# An antibody Fv at the strands and loops of ThiS

A single tryptophan stood out among the small and polar residues of this site on ThiS, a bacterial sulfur carrier protein. The binder was an antibody Fv.

Target sequence: MESQPEHTVWVNGTATSSGPGMSVAELVREMSDRQTGIAVAVNQSVLTRDEWAATILTAGDRVEIVGAVQGG

Starting design: VH: EVHLVESGGALVKPGGSLKLSCAASGFTISDYNMSWVRQTPDKRLEWVATIIALLGATYYPDSVKGQFTISRDNAKNTLYLQMSSLKSEDTAMYYCSIIGNPSLAYWGQGTSVTVSS VL: DVLMTQTPLSLPVSLGDQASISCKSSQSLPGIKIVILVEWYLQKPGQSPKLLVYKTSNRASGVPDRFSGSGSGTDFTLKISRVEAEDLGTYYCFQMSNYHLAFGGGTKLEIK

The predicted pose of the binder on its target:
Amino acid sequence: MESQPEHTVWVNGTATSSGPGMSVAELVREMSDRQTGIAVAVNQSVLTRDEWAATILTAGDRVEIVGAVQGG
Amino acid sequence: EVHLVESGGALVKPGGSLKLSCAASGFTISDYNMSWVRQTPDKRLEWVATIIALLGATYYPDSVKGQFTISRDNAKNTLYLQMSSLKSEDTAMYYCSIIGNPSLAYWGQGTSVTVSS
Amino acid sequence: DVLMTQTPLSLPVSLGDQASISCKSSQSLPGIKIVILVEWYLQKPGQSPKLLVYKTSNRASGVPDRFSGSGSGTDFTLKISRVEAEDLGTYYCFQMSNYHLAFGGGTKLEIK
């Protein structure tokens, strides 16, 4: 109960303000032009597509969004 | 417990190449985001490369893009910085560091690179 | 790339003085939810930099309460309420954005 209403999460190393209750799916929609061909991890745990909507961001979470088919 | 040991620094001529190593112990390098940061003789700190655990994505400042390449060998638990087309302004102490929470929690002791005629 | 402009370059003090170091980010707050958070590092001679402050105002473990960080938007400050000999060295502000790391130019805190 010590958290402030404004939550800061890290998206690819960028501090980002998120609203309470924001899901990973919502974050990806806001931060990525693509919904396919990407990999998403929260706190170094890779999420499956099914987990995006069910995973709720918490202050201090580190989110990484990276193209899943990169380079050769 | 966590240790980072840089090596491979040398005196090189302008235009030369050099590969730096950062041997890691106490953690698995492939699980962490890592960076190379250099300190020039006037004590300025300059970031030169980042590698991300997720998919090995890499990032560079414009000043060294195309000149430096960060990579890792997970079997040897070692981070690398390949430097080419070296210039006098690349003279610095080169550190590797773990990007943690907070951002730069662990630094090695550094390895010295001198670029001089 | 983001630039961190740090002043002053050199800060001579007497023990017991208050010291204040300023850092300004070239990054602005764009139309999405980006927040600028700054960290402060102290490098003593012969050592690697050590974290003093993160998230602009949070002291790292073991850092005395005479150190305080503050700021918002693009302007940030580190204050030392009563300088002690162990505080001497070079201070750097720092910001990360999109895994690009940006350091201020450094401030050498030294005795007059």

Nothing was measured: all structures were models, and every effect on binding was a computational judgement of the predicted interface. Binder residues carry H: or L: for the heavy or light chain, numbered sequentially along each, while target residues have no prefix. Each round mutated the template, the best design so far.

At the start, CDR-L1 paired its backbone with Ala15 and Ser17 and rested L:Leu37 on the tryptophan, Trp10. CDR-L3 met the Asn12–Gly13 turn, and CDR-H2 covered Ala39, Ala41 and Val66.

## The light-chain loops and their heavy-chain neighbors

Round 1 combined H:I52V, L:K33R and L:S97E. H:Ile52 had grazed Glu64, L:Lys33 had packed and paired backbones with Ser17, and L:Ser97 had brushed Gly13 and Thr14. Introduced together, the mutations were a predicted setback for binding. No reliable pose emerged, so the loss could not be traced to one of them.

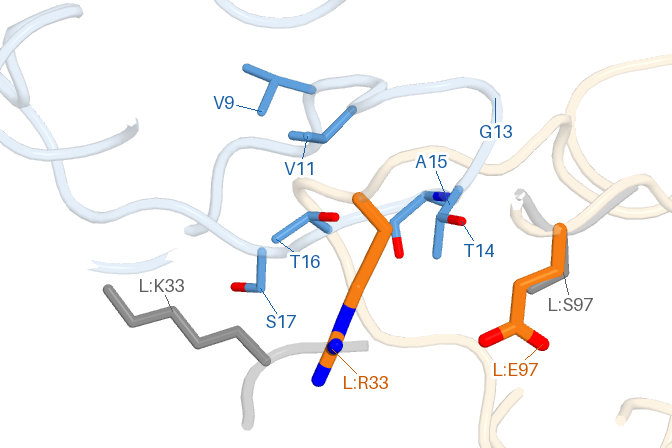
L:K33R and L:S97E overlaid on the template's pose near Gly13 through Ser17, with old side chains gray, new ones orange and target residues blue. Throughout, dashed lines are the polar contacts of just the one model drawn; the text counts only contacts that most of the models share.

Round 2 tried H:D31Y, H:L54N and L:Y99R. H:Asp31 had hydrogen-bonded through its backbone to Gln44, and H:Leu54 had covered Ala39, Ala41, Glu64 and Val66. L:Tyr99 had packed on Asn12, Gly13 and Glu64, with a backbone bond to Asn12 and a hydrogen bond to Glu64. Relative to the template, the modelled interaction was weaker. The variant could not be placed confidently; replacing two well-packed side chains at once may have been too disruptive.

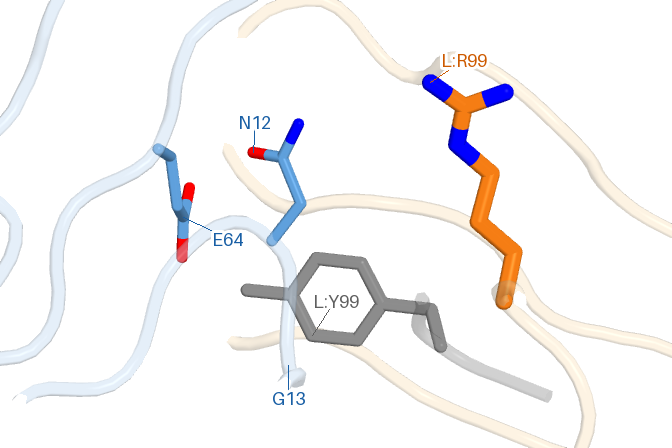
L:Y99R overlaid on the template's pose beside Asn12, Gly13 and Glu64.

Round 3 paired L:I32L with L:K33R, where the isoleucine had leaned on Met31 and the lysine on Ser17. Predicted affinity was reduced. Both changes were conservative, yet the pose became uncertain, leaving no contacts to explain why.

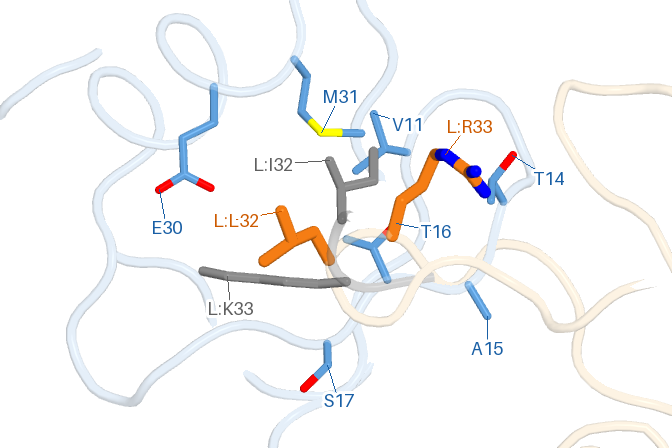
L:I32L and L:K33R overlaid on the template's pose near Ser17, Glu30 and Met31.

## CDR-H2, Gln44 and the Asn12 turn

Round 4 made H:I52Q and H:L55F. H:Ile52 had only skimmed Glu64, while H:Leu55 had rested on Ala39 and Val66. The pair was a predicted improvement for binding and became the template. H:Phe55 kept both contacts and added Val40, Ala41, Val46 and Glu64, whereas H:Gln52 still only skimmed Glu64. H:Leu54 traded Ala39 and Glu64 for Gln44 and Val46, and H:Asn33 lost its hydrogen bond to Glu64. A broad ring probably suited this patch of small hydrophobic residues, although its effect was not isolated.

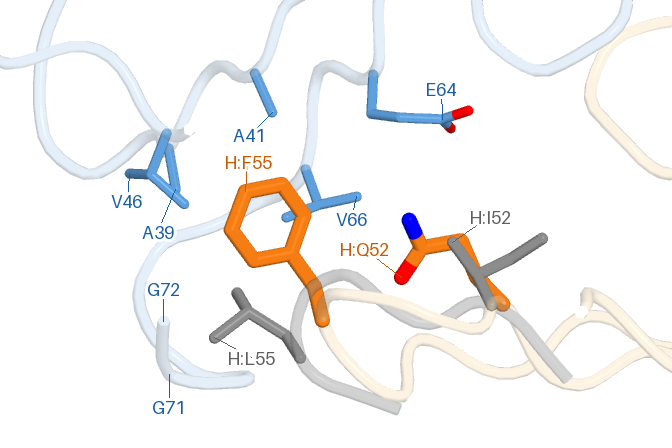
H:L55F and H:I52Q with Ala39, Ala41, Val46, Glu64 and Val66.

Round 5 introduced L:I32L and L:Y99F. L:Ile32 now lay lightly against Ser17, and L:Tyr99 still bridged the Asn12 turn and Glu64. The computed interaction was far weaker than the template's. No dependable pose remained. Phenylalanine lacks the hydroxyl that can bond to Glu64, a plausible cause, but L:I32L had also been part of an earlier loss.

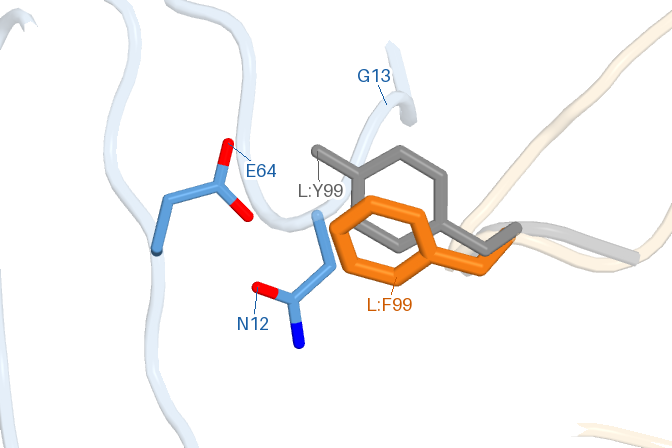
L:Y99F overlaid on the template's pose beside Asn12, Gly13 and Glu64.

Round 6 tested H:A53S and H:S103G, at positions with no steady target contact. Predicted affinity improved, and both were carried forward. H:Ser53 gained a hydrogen bond to Gln44, while H:Gly103 still made no steady contact. A small hydroxyl meeting the glutamine's amide was the likelier explanation, though the glycine could have helped indirectly through CDR-H3.

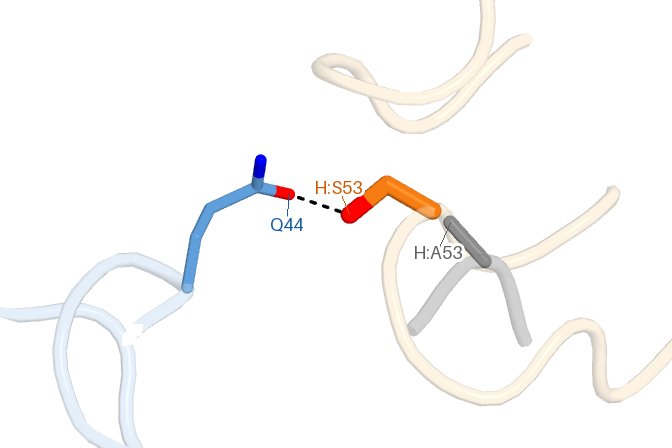
H:A53S beside Gln44.

Round 7 combined H:F55W and L:N98Y. H:Phe55 had filled the patch around Ala41 and Val66, and L:Asn98 had made backbone hydrogen bonds to Gly13 and Thr14. In this binder, the pair was a predicted setback. H:Trp55 covered much the same patch plus Val40. L:Tyr98 packed on Val11, Thr14 and Met31 and kept the Thr14 bond, but lost the one to Gly13. H:Gln52 gained a bond to Glu64, while H:Leu54 left Gln44. The added bulk may have fitted poorly despite touching more.

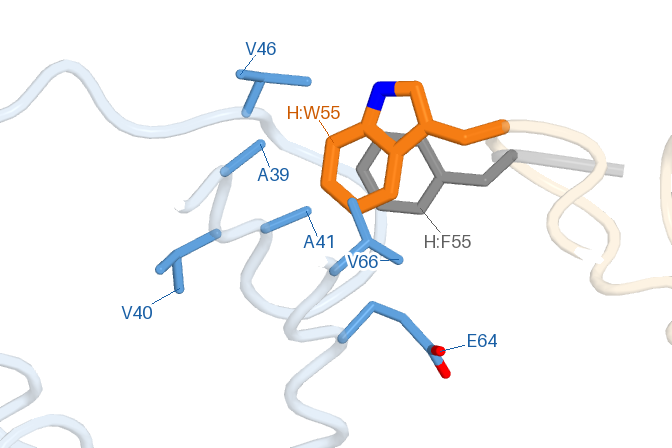
H:F55W among Ala39, Val40, Ala41, Val46, Glu64 and Val66.

## The rim from Ser17 to Gln44

Round 8 made H:L54W, L:K33N and L:N98Y. H:Leu54 had packed on Gln44, L:Lys33 had a salt bridge to Glu30 besides its Ser17 backbone bond, and L:Asn98 had bonded to Gly13 and Thr14. The modelled interaction became much weaker. H:Trp54 added Val46 and L:Tyr98 kept both backbone bonds, but L:Asn33 retained only the Ser17 bond, and L:Ile34 came off Thr14. Losing the charge opposite Glu30 was a likely cost, possibly compounded by the two larger rings.

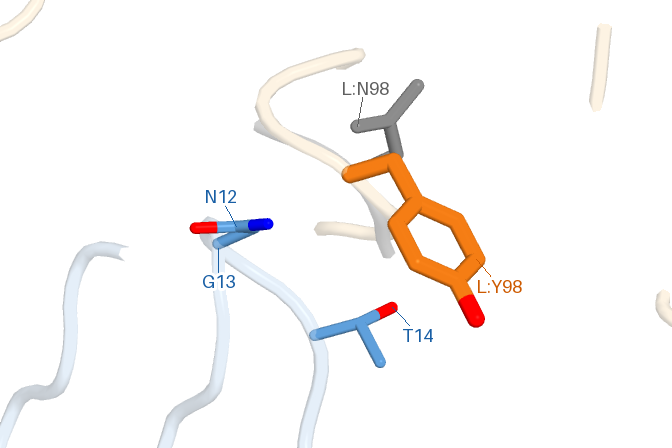
L:N98Y beside Asn12, Gly13 and Thr14.

Round 9 tried H:L54V, L:K33R and L:V35I. H:Leu54 had touched Gln44, and L:Lys33 had held Ser17 and Glu30. L:Val35 had paired backbones with Ala15 and packed on Ala15 and Ser17. Predicted affinity improved, making this the new template. H:Val54 and L:Ile35 preserved their predecessors' contacts. L:Arg33 kept the backbone bond and salt bridge while adding packing on Ser17 and Met22. Its longer reach plausibly helped, but it had appeared in two earlier losses, so any benefit seemed to depend on the surrounding residues.

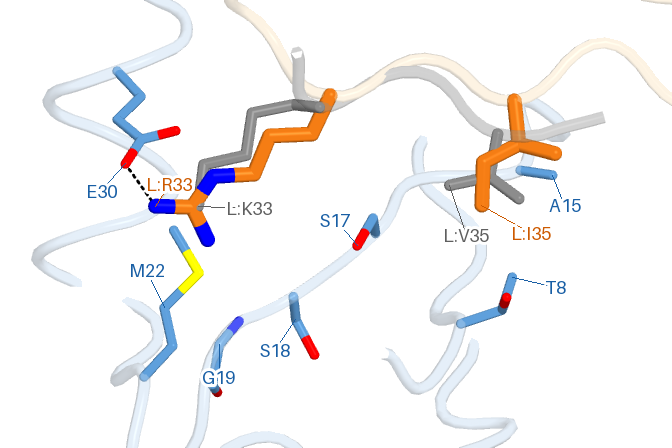
L:K33R and L:V35I near Ala15, Ser17, Met22 and Glu30.

## CDR-H3 and CDR-L3 around Arg62 and Glu64

Round 10 paired H:G100D with L:M96Q. H:Gly100 had no steady contact, and L:Met96 had rested on Gly13. Together they were a computed setback for binding. H:Asp100 only grazed Arg62, forming no salt bridge, and L:Gln96 stayed on Gly13. L:Asn98 lost a hydrogen bond to Asn12, while H:Val54 gained Ala41, L:Ile35 gained Pro5 and L:Ser97 bonded to Thr14. The new polar groups may have cost more to bury than they returned.

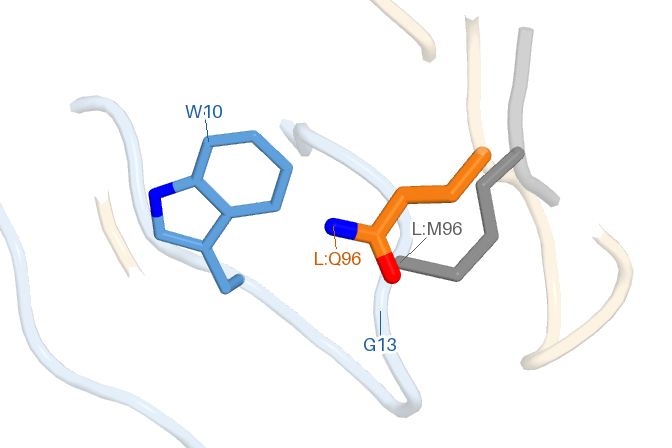
L:M96Q near Trp10 and Gly13.

Round 11 introduced L:I34T and L:Y99G. L:Ile34 had packed on Thr14, and L:Tyr99 had spanned Asn12, Gly13 and Glu64. Relative to the template, the predicted interaction was far weaker. The model found no convincing pose, probably because both light-chain loops had given up packing surface.

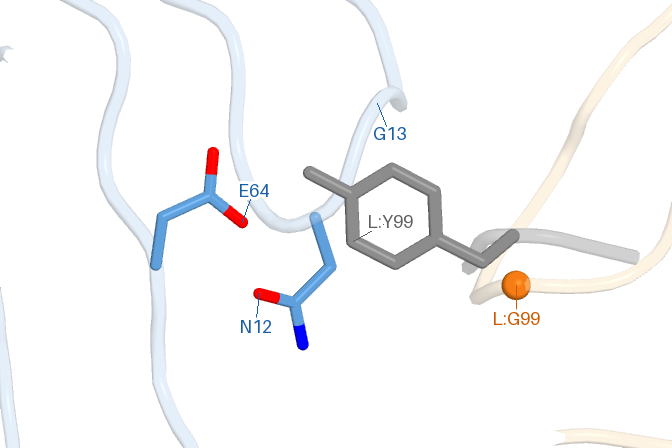
L:Y99G overlaid on the template's pose beside Asn12, Gly13 and Glu64.

Round 12 tested H:Y59L and H:G100D. H:Tyr59 had brushed Asn12, Ile65 and Val66, while H:Gly100 had made no steady contact. Expected affinity was reduced. Neither new side chain engaged the target, and L:Asn98 exchanged a hydrogen bond to Asn12 for one to Thr14. The tyrosine's light contacts may have mattered, or aspartate may have disturbed a loop that suited glycine.

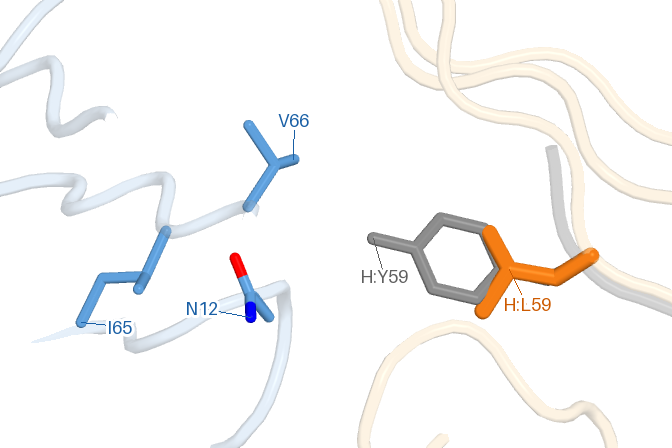
H:Y59L near Asn12, Ile65 and Val66.

Round 13 combined H:G100D with L:Y99N, replacing the noncontacting glycine and the tyrosine between Asn12 and Glu64. The pair was a large predicted setback. L:Asn99 held Asn12 but lost Gly13 and Glu64, and H:Asp100 found no partner. Hydrogen bonds from H:Asn101 to Arg62 and L:Asn98 to Asn12 disappeared, despite new packing on Ala41 and Trp10. The other H:G100D variants had lost less, which suggested that removing the tyrosine did the extra damage.

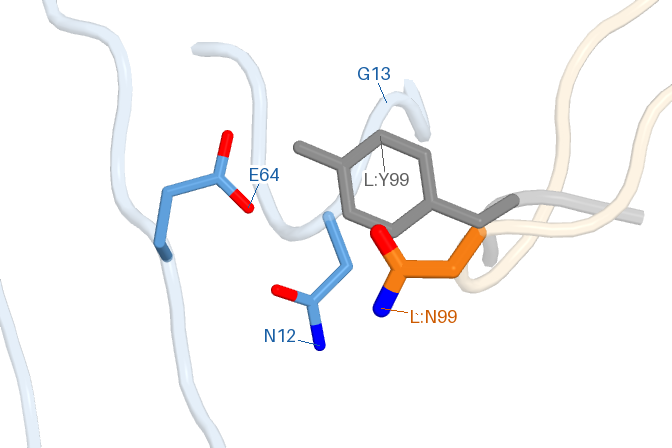
L:Y99N beside Asn12, Gly13 and Glu64.

Round 14 made L:I32Y and L:Y99R. L:Ile32 had skimmed Thr16 and Glu30, and L:Tyr99 had tied the turn to Glu64. The modelled interaction was much weaker than the template's. The pose shifted, with L:Tyr32 on Glu30 and L:Arg99 packing on Asn12 and bonding to the Ile65 backbone. H:Ser53 gained a bond to Glu64 and H:Val54 touched Ala41, but L:Asn98 lost its Asn12 bonds and H:Asn101 its Arg62 bond. Arginine formed no salt bridge with Glu64, so charge apparently could not replace the ring's fit.

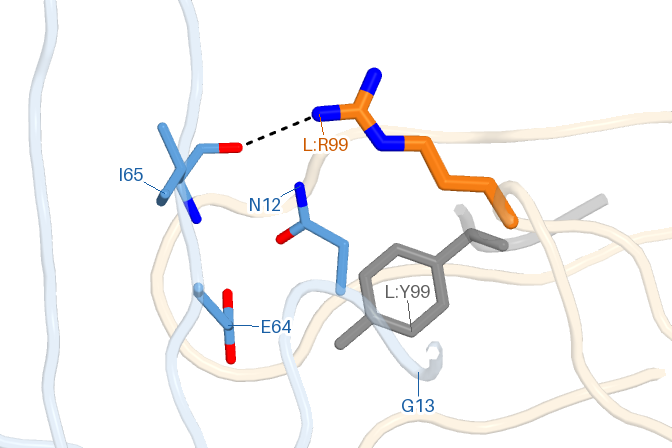
L:Y99R with Asn12, Gly13, Glu64 and Ile65.

Round 15 tried H:S30K and L:Y99G. H:Ser30 had no steady contact, whereas L:Tyr99 had engaged Asn12, Gly13 and Glu64. Predicted affinity was greatly reduced. H:Lys30 remained unengaged, and L:Gly99 kept only the Asn12 backbone bond. The pose moved, bringing H:Val54 onto Ala41 and Glu64, pulling H:Asn101 off Arg62 and breaking the L:Asn98 backbone bond to Asn12. The tyrosine side chain had probably been holding the Fv in register.

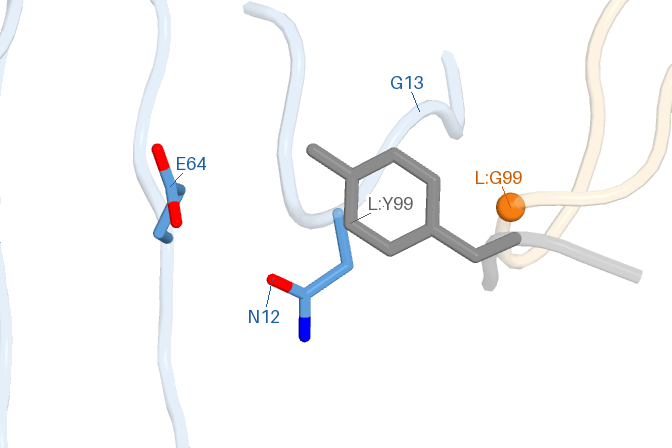
L:Y99G beside Asn12, Gly13 and Glu64.

## What ThiS wanted from a binder

The best design came from round 9 and carried H:I52Q, H:A53S, H:L54V, H:L55F, H:S103G, L:K33R and L:V35I. It was predicted to bind far better than the start, with moderate confidence in its interface.

Final design: VH: EVHLVESGGALVKPGGSLKLSCAASGFTISDYNMSWVRQTPDKRLEWVATIQSVFGATYYPDSVKGQFTISRDNAKNTLYLQMSSLKSEDTAMYYCSIIGNPGLAYWGQGTSVTVSS VL: DVLMTQTPLSLPVSLGDQASISCKSSQSLPGIRIIILVEWYLQKPGQSPKLLVYKTSNRASGVPDRFSGSGSGTDFTLKISRVEAEDLGTYYCFQMSNYHLAFGGGTKLEIK

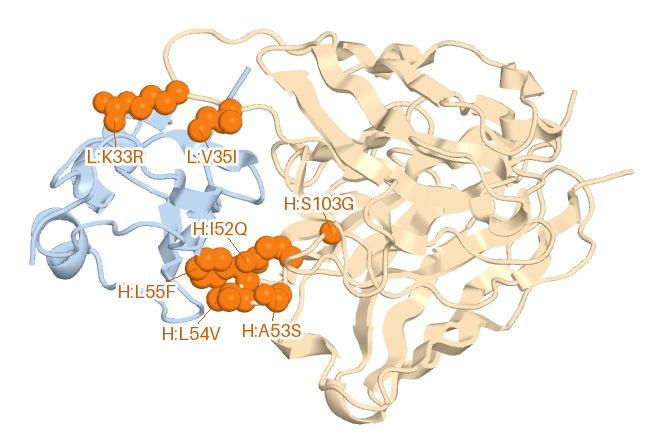
The final complex, with the target pale blue, the binder pale orange and side chains changed from the start as orange spheres.

The predictions favored tyrosine at L:99, with its ring on the Asn12–Gly13 turn and a hydrogen bond to Glu64. Every variant replacing it fared worse, although each carried other mutations. They also favored phenylalanine at H:55 over the Ala39, Ala41, Val46 and Val66 patch, flanked by small or polar residues: H:Ser53 and H:Val54 at Gln44, and H:Gln52 at Glu64.

On the light-chain side, the favored design placed a long positive side chain at L:33 opposite Glu30, with aliphatic residues at L:34, L:35 and L:37 over Thr14, Ala15 and Trp10. Backbone bonds to Asn12, Ala15 and Ser17 aligned the loops, while L:Asn98 bonded to Asn12 and H:Asn101 to Arg62.

The predictions disfavored combinations containing tryptophan at H:54 or H:55, tyrosine at L:98, aspartate at H:100, a neutral residue at L:33 or a replacement for L:Ile32. Extra contacts were not enough when the bonds around the Asn12 turn gave way.